# Design review: a minibinder for an HTH merR-type domain-containing protein

The site on this HTH merR-type domain-containing protein posed a problem of mixed chemistry. Its largely helical surface set aromatic and aliphatic side chains among charged ones, so a binder had to cover nonpolar groups without stranding charges away from water.

Target sequence: MTVTETAADRLIRIGEVARAAGVSTRAVRYYEQQGLLISERSPSGQRLYRQDAVTLVRFFQQMYAAGLTSRRIAELLPCWDSGHTDAEQRAMLRAERDRIQAKVDDLQAALDRLDEVIAITDSHP

Starting binder, 67 residues: PPWTLRQAAQRAYDGAMAIHDKYGLEPDPEAEWVVEIPGPSVDSIVRRTITDLIKALKALIERLDAQ

Computed backbone of the complex, before any changes:
């Protein structure tokens, strides 16, 4: 093949997916186990992935870092594939934003109480 | 603030414990090891921060009570 016909047609091995996405192959297999990622089998039985798997794994990483579960991430996949329901994806991300905000508010309250301790130590060495 | 140091430390400890209880800050080993991003998750940050604060405030309270 002298020219790659399209990036979407080229299948890549699990090691290339992992390296390109910056994860271990164990993470890639876990995403497949969760139903988030689909592999194909070569005639020799090797797991092969479409090239867009790299972008999809990066998306999973971002969503897990934001606190979403595998189940919620799976609910976003139809929107990812179609591009059709950006509003639904935005609603899911807003809900996660609100959950993070609640945690930030709680950490701020903890900080405020610690500041009270510090203020007393400053006035009463 | 009208609090003594011991009272302020107790208020801070009680608040941190309430946050700990609210979020059920037990480890989820599956979530942590499969999330390979360039930083910790939000949940792991909260867990580490609150747990470390509880330890520090407990130590402070114990020293104040030993006086």
């Amino acid at each position: 093949m002298t020219v790659t016909e399209t990036a979407a047609d080229r299948l890549i091995r699990i090691g290339e997916v992992a390296r390109a996405a910056g994860v271990s192959t164990r993470a890639v297999r876990y995403y497949e186990q969760q139903g988030l990622l689909i592999s194909e089998r070569s005639p020799s039985g090797q797991r092969l992935y479409r090239q867009d798997a790299v972008t999809l794994v990066r998306f999973f990483q971002q969503m897990y870092a934001a606190g979403l579960t595998s189940r919620r991430i799976a609910e976003l996949l139809p929107c990812w594939d179609s591009g059709h329901t950006d509003a639904e994806q935005r609603a899911m991300l807003r809900a996660e934003r609100d959950r993070i905000q609640a945690k930030v508010d709680d950490l701020q309250a903890a900080l405020d109480r610690l500041d009270e301790v510090i203020a007393i130590t400053d006035s009463h060495p | 603030p009208p609090w003594t140091l011991r009272q302020a430390a107790q208020r801070a400890y009680d608040g941190a414990m309430a946050i700990h209880d609210k979020y059920g800050l037990e480890p989820d080993p599956e979530a942590e090891w499969v999330v390979e991003i360039p930083g910790p998750s939000v949940d792991s940050i909260v867990r580490r921060t609150i747990t470390d604060l509880i330890k520090a405030l407990k130590a402070l309270i114990e020293r104040l009570d030993a006086q």

All structures and effects on binding are a structure prediction model's presumably reasonable guesses, and none was measured. Each mutant was made from, and compared with, the best design up to that point, called the reference. Mutations always refer to the binder.

## Helices 1 and 3 against the target's C-terminal region

The mutation p.Tyr23His replaced a helix 1 tyrosine that lay against target Lys103 and Asp106 and hydrogen-bonded to the latter. It was predicted to impair binding. The model could not place the mutant reliably; the shorter ring may have weakened a contact on which this version of the interface depended.

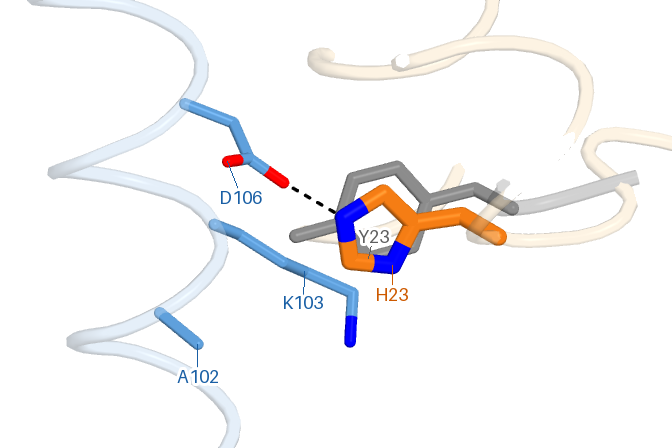
The site of p.Tyr23His, with the old side chain in gray, the new one in orange and target Ala102, Lys103 and Asp106 in blue. Throughout, dashed lines are the polar contacts of just the one model drawn; some don't hold up in repeat predictions, and the text doesn't count them.

In helix 3, p.Ile50Tyr altered a residue resting on target Leu107. This mutant came out behind in the prediction. Its pose was uncertain, but a large ring with a polar tip may have fitted poorly where isoleucine had met leucine.

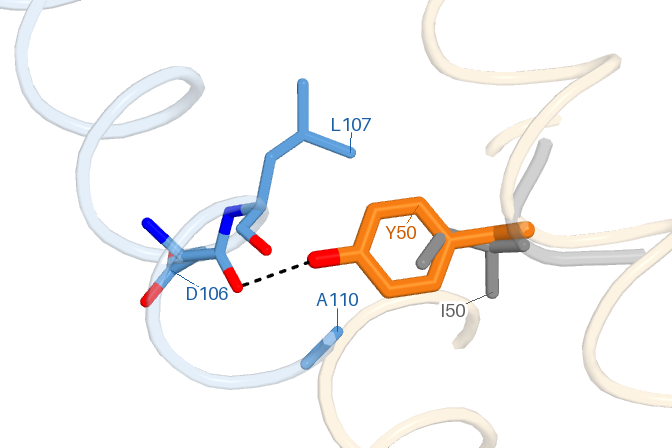
Binder p.Ile50Tyr beside target Asp106, Leu107 and Ala110.

Binder Ala12, in helix 1, touched target Arg113 before p.Ala12Tyr enlarged it. By the model, the mutant was less likely to bind. No dependable pose emerged, and crowding between the helices was a plausible cause.

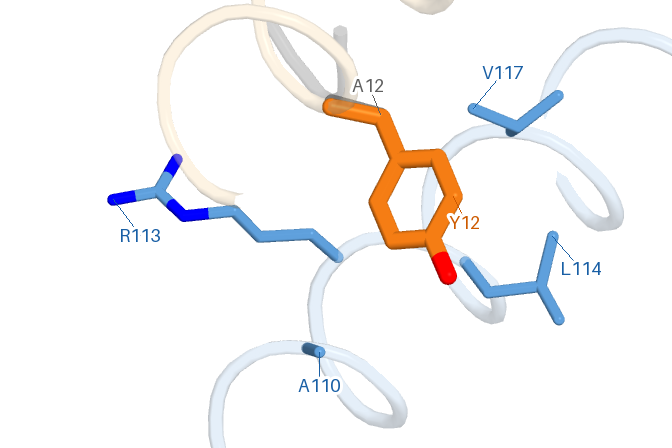
Binder p.Ala12Tyr among target Ala110, Arg113, Leu114 and Val117.

## Helix 2 and the start of helix 3

One mutant combined p.Glu36Tyr and p.Val46Ala. Binder Glu36, in helix 2, had touched target Val23 and hydrogen-bonded to target Ser24 and, through its backbone, Gln61; binder Val46, in helix 3, had met target Lys103 and Leu107. The pair was predicted to impair binding. Without a trustworthy pose, added bulk at one position could not be separated from lost packing at the other.

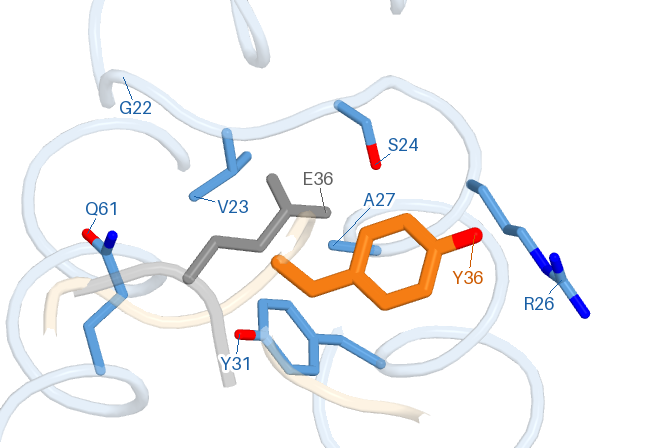
The p.Glu36Tyr mutant laid onto the earlier pose, near target Val23, Ser24, Arg26 and Gln61.

Another paired p.Trp33Glu, removing a helix 2 ring that leaned on target Arg26, with p.Val46Phe, enlarging the side chain against target Lys103 and Leu107. It came out ahead in the prediction and became the reference. Binder Glu33 had no consistent partner, while Phe46 kept both of valine's. Binder Pro38 reached target Gln61, and binder Tyr23 lost its packing against target Asp106. Phenylalanine may have covered the leucine and the lysine's hydrocarbon stem more fully, although neither mutation was tested alone.

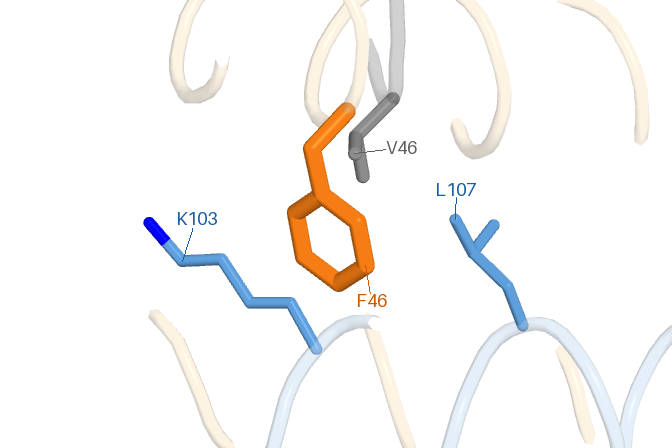
Binder p.Val46Phe against target Lys103 and Leu107.

Together, p.Val42Thr and p.Phe46Tyr put hydroxyls into helix 3, where the valine had touched target Ala66 and the phenylalanine target Lys103 and Leu107. The model rated this mutant far less likely to bind. It yielded no reliable pose. Burying an unpaired hydroxyl is costly, and either position could have paid that price.

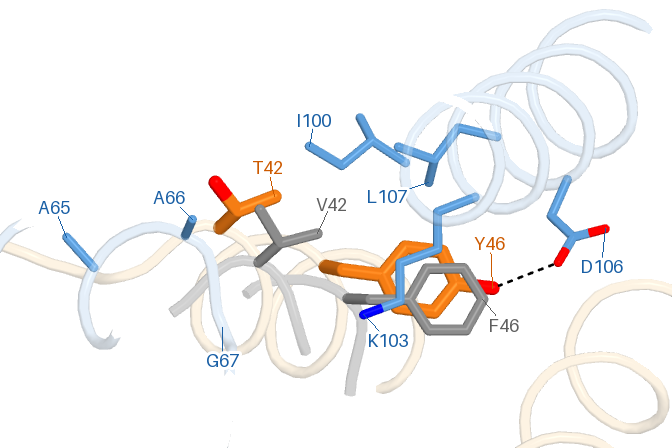
Binder p.Val42Thr and p.Phe46Tyr near target Ala65, Ala66, Ile100, Lys103 and Leu107.

On neighbouring helix 1, p.Ile19Glu replaced an isoleucine lying against target Asp106. Binding was predicted to be severely impaired. The pose was unresolved, but repulsion between adjacent carboxylates was a likely reason.

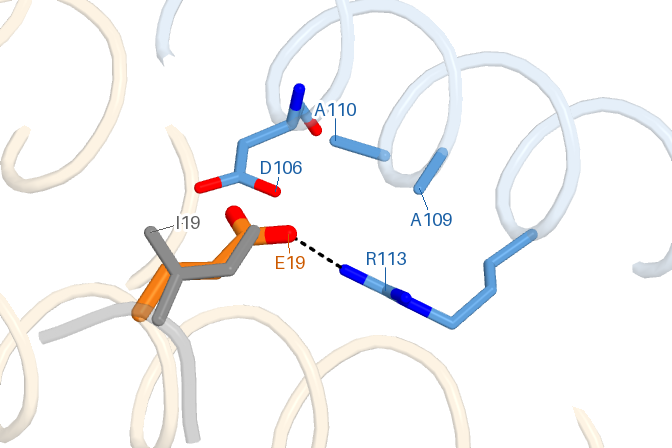
Binder p.Ile19Glu facing target Asp106, Ala109, Ala110 and Arg113.

With p.Val42Trp, the small side chain beside target Ala66 became an indole. The mutant fell behind in the prediction. Yet binder Trp42 reached target Gly67, Ile100, Lys103, Val104 and Leu107, and formed a main-chain hydrogen bond with that glycine. These broader contacts did not explain the result.

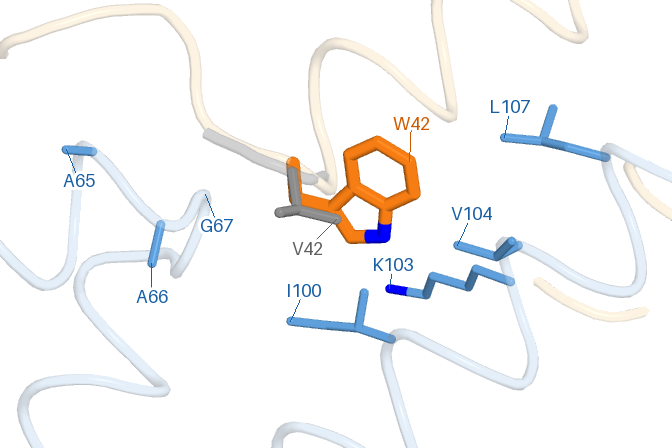
Binder p.Val42Trp among target Ala66, Gly67, Ile100, Lys103, Val104 and Leu107.

## The edge around target Glu116

In the binder's N-terminal loop, p.Trp3Lys replaced a ring resting on target Glu116. Predicted binding was essentially unchanged, and the reference stayed. The lysine only grazed target Ile120. Binder Pro2 picked up target Glu116 and Ile120 as binder Leu5 lost the latter, suggesting that this end could trade contacts cheaply.

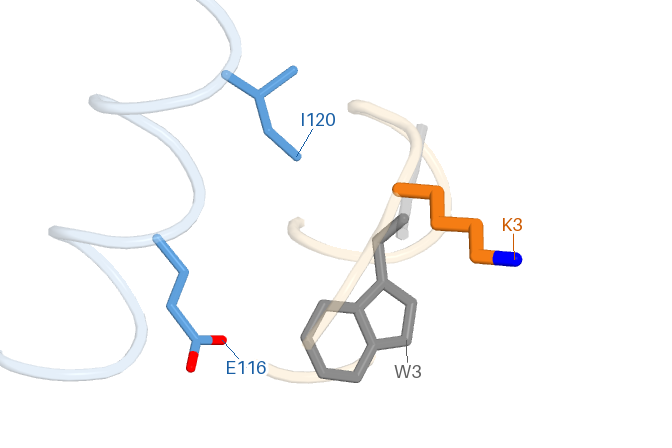
Binder p.Trp3Lys near target Glu116 and Ile120.

The charge reversal p.Arg11Glu affected a helix 1 residue salt-bridged to target Glu116. It came out about level in the prediction and was not kept. The new glutamate sat near that like charge, a repulsion that water may have screened.

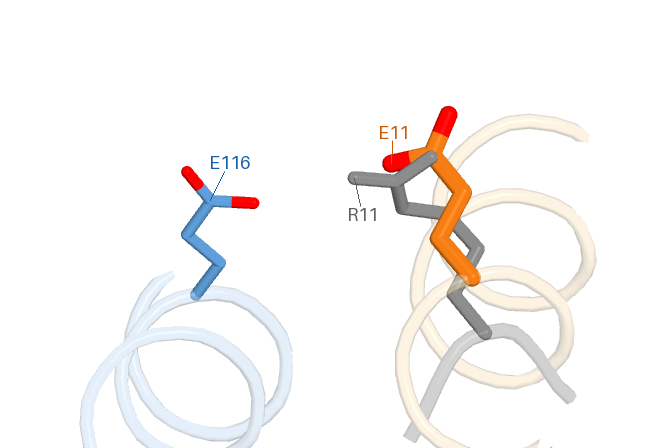
Binder p.Arg11Glu opposite target Glu116.

The same bridging arginine became aromatic in p.Arg11Tyr. By the model, binding was about as likely as before, and the reference stood. The tyrosine settled against target Arg113, and binder Tyr23 regained its packing with target Asp106. Both replacements at position 11 implied that the salt bridge contributed little.

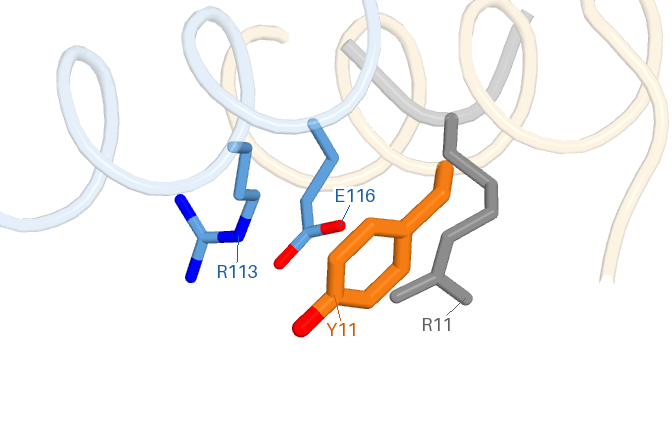
Binder p.Arg11Tyr beside target Arg113 and Glu116.

## The target's tyrosine cluster and adjoining surface

In helix 2, p.Glu36Ala trimmed a side chain that, in this reference, hydrogen-bonded to target Ser24 and salt-bridged to target Arg26. It was predicted to improve binding and was carried forward. Binder Ala36 nestled against target Tyr30 and Tyr64, with a backbone hydrogen bond to target Tyr31. Binder Ser41 also reached target Ala65, and binder Asp43 paired with target Arg99. A small, uncharged residue probably let the helix settle against the aromatic surface.

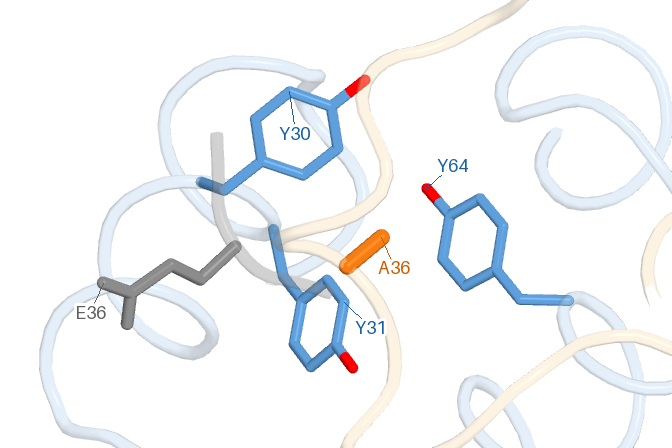
Binder p.Glu36Ala near target Tyr30, Tyr31 and Tyr64, with the old binder laid onto the new pose.

Next door, p.Val35Leu lengthened a side chain touching target Arg26 and Tyr30. The model found this mutant less likely to bind. The leucine moved to target Tyr64. Although binder Glu33 and Val34 took over valine's partners, binder Ala36 lost target Tyr30 and binder Glu32 lost its hydrogen bonds to target Ser70. The helix seemed to have shifted into a poorer fit.

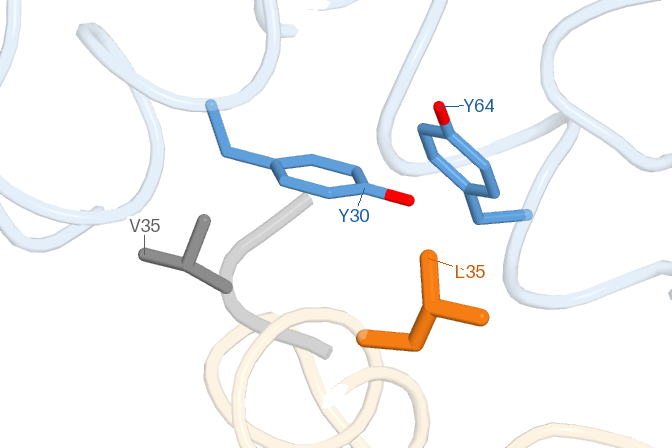
Binder p.Val35Leu near target Tyr30 and Tyr64, with the old binder laid onto the new pose.

The combination of p.Ala8Met and p.Asp43Leu changed a helix 1 alanine against target Val117 and a helix 3 aspartate bridging target Arg99 and Lys103. It came out far behind in the prediction. No pose could be trusted; crowding by methionine, loss of the salt bridges, or both might have been responsible.

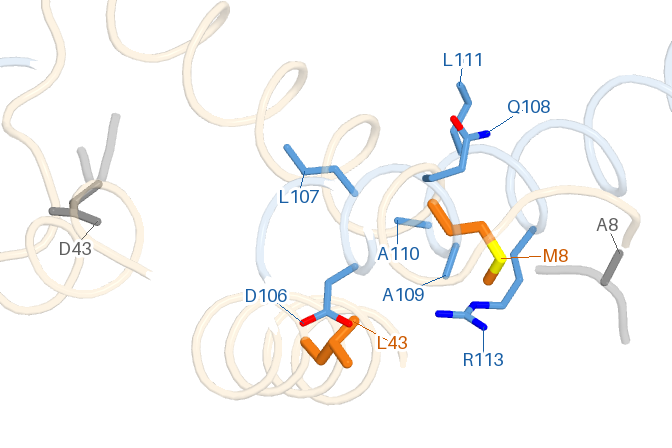
The p.Ala8Met and p.Asp43Leu mutant laid onto the earlier pose, with target Asp106, Leu107, Ala110 and Arg113.

Further along helix 3, p.Thr49Met replaced a residue that only brushed target Leu107. Predicted binding hardly moved, and the mutation was not retained. Methionine made fuller contact with that leucine, perhaps offset by the loss of binder Glu32's hydrogen bonds to target Ser70.

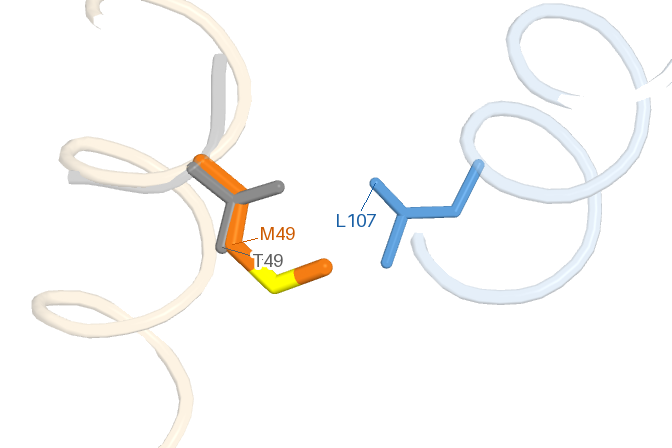
Binder p.Thr49Met beside target Leu107.

At the end of helix 2, p.Pro38Leu replaced a proline in marginal contact with target Gly22, Val23 and Gln61. It was predicted to improve binding greatly, and the mutant became the reference. Binder Leu38 sat among target Ala27, Tyr30, Tyr31 and Tyr64, its backbone hydrogen-bonded to target Gln61. Binder Val34 gained target Tyr64 and binder Ile37 gained target Arg26 and Tyr30, while binder Glu32 and Val35 let go of target Ser70 and Tyr30, respectively. Leucine probably filled an aromatic hollow beyond proline's reach, and it also supplied the backbone NH that proline lacks.

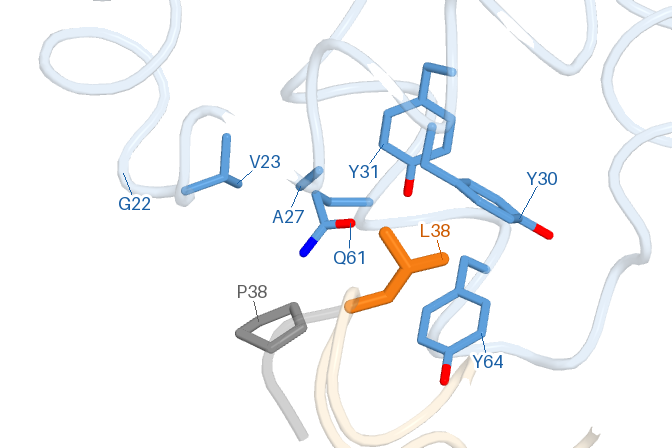
Binder p.Pro38Leu among target Ala27, Tyr30, Tyr31, Gln61 and Tyr64.

## Helix 1 along the target's charged residues

The mutation p.Gly15Ala added a methyl where the binder skimmed target Arg113. The mutant was about even in the prediction and was not adopted. Alanine likewise made only glancing contact, apparently adding little. Binder Arg11 came against the same arginine, bringing both packing and a like charge.

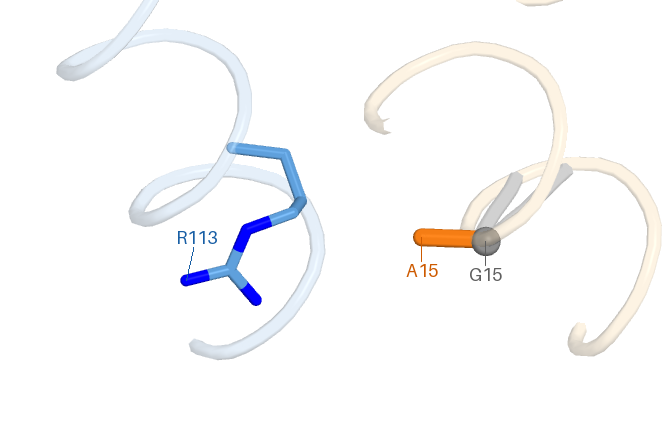
Binder p.Gly15Ala near target Arg113.

A double mutant brought together p.Arg11Glu, at the salt bridge to target Glu116, and p.Tyr23His, at the contact with target Lys103 and Asp106. By the model, it was about as likely to bind as the reference, which was retained. The glutamate again lay near target Glu116, while the histidine touched target Lys103 and kept the hydrogen bond to target Asp106. Histidine had been unfavorable in the starting design, so the remodelled interface may have made it tolerable, though an effect of p.Arg11Glu could not be excluded.

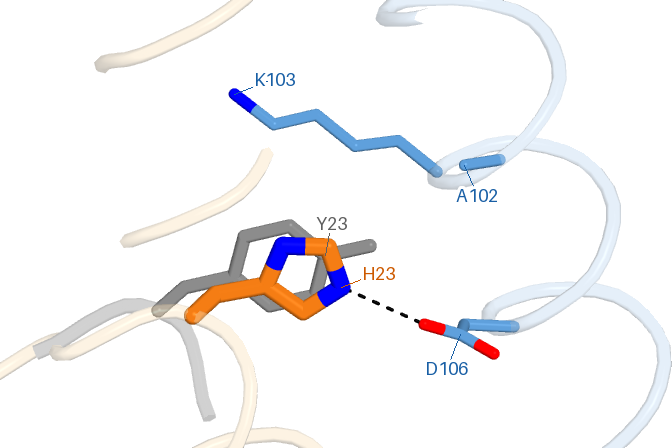
Binder p.Tyr23His beside target Ala102, Lys103 and Asp106.

## The whole interface

The best design carried p.Trp33Glu, p.Glu36Ala, p.Pro38Leu and p.Val46Phe. It came out far ahead of the start in the prediction, with a confidently modelled interface in which binder Glu33 now formed a salt bridge with target Arg26.

Final sequence: PPWTLRQAAQRAYDGAMAIHDKYGLEPDPEAEEVVAILGPSVDSIFRRTITDLIKALKALIERLDAQ

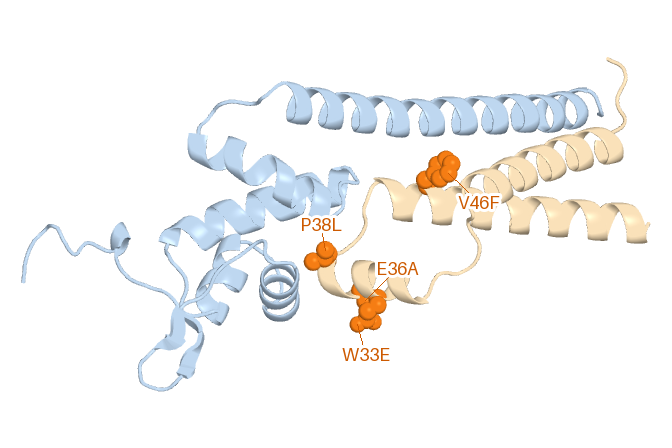
The final complex, with the target in pale blue, the binder in pale orange and side chains that differ from the start as orange spheres.

Above all, the predictions favored a nonpolar helix 2 against target Tyr30, Tyr31 and Tyr64, with leucine at binder position 38, alanine at 36 and valine rather than leucine at 35. On helix 3 they favored valine at 42, phenylalanine at 46 over target Lys103 and Leu107, and aspartate at 43 beside target Arg99 and Lys103, although most of that evidence came from paired mutations. On helix 1 they favored alanine at 12, possibly also at 8, and isoleucine at 19. Position 23 offered a hydrogen bond to target Asp106, with tyrosine the safer choice.

Binder positions 3, 11, 15 and 49 tolerated the replacements tried. The predictions argued against an acid at 19, large aromatic rings at 12, 42 or 50, and hydroxyls introduced together at 42 and 46.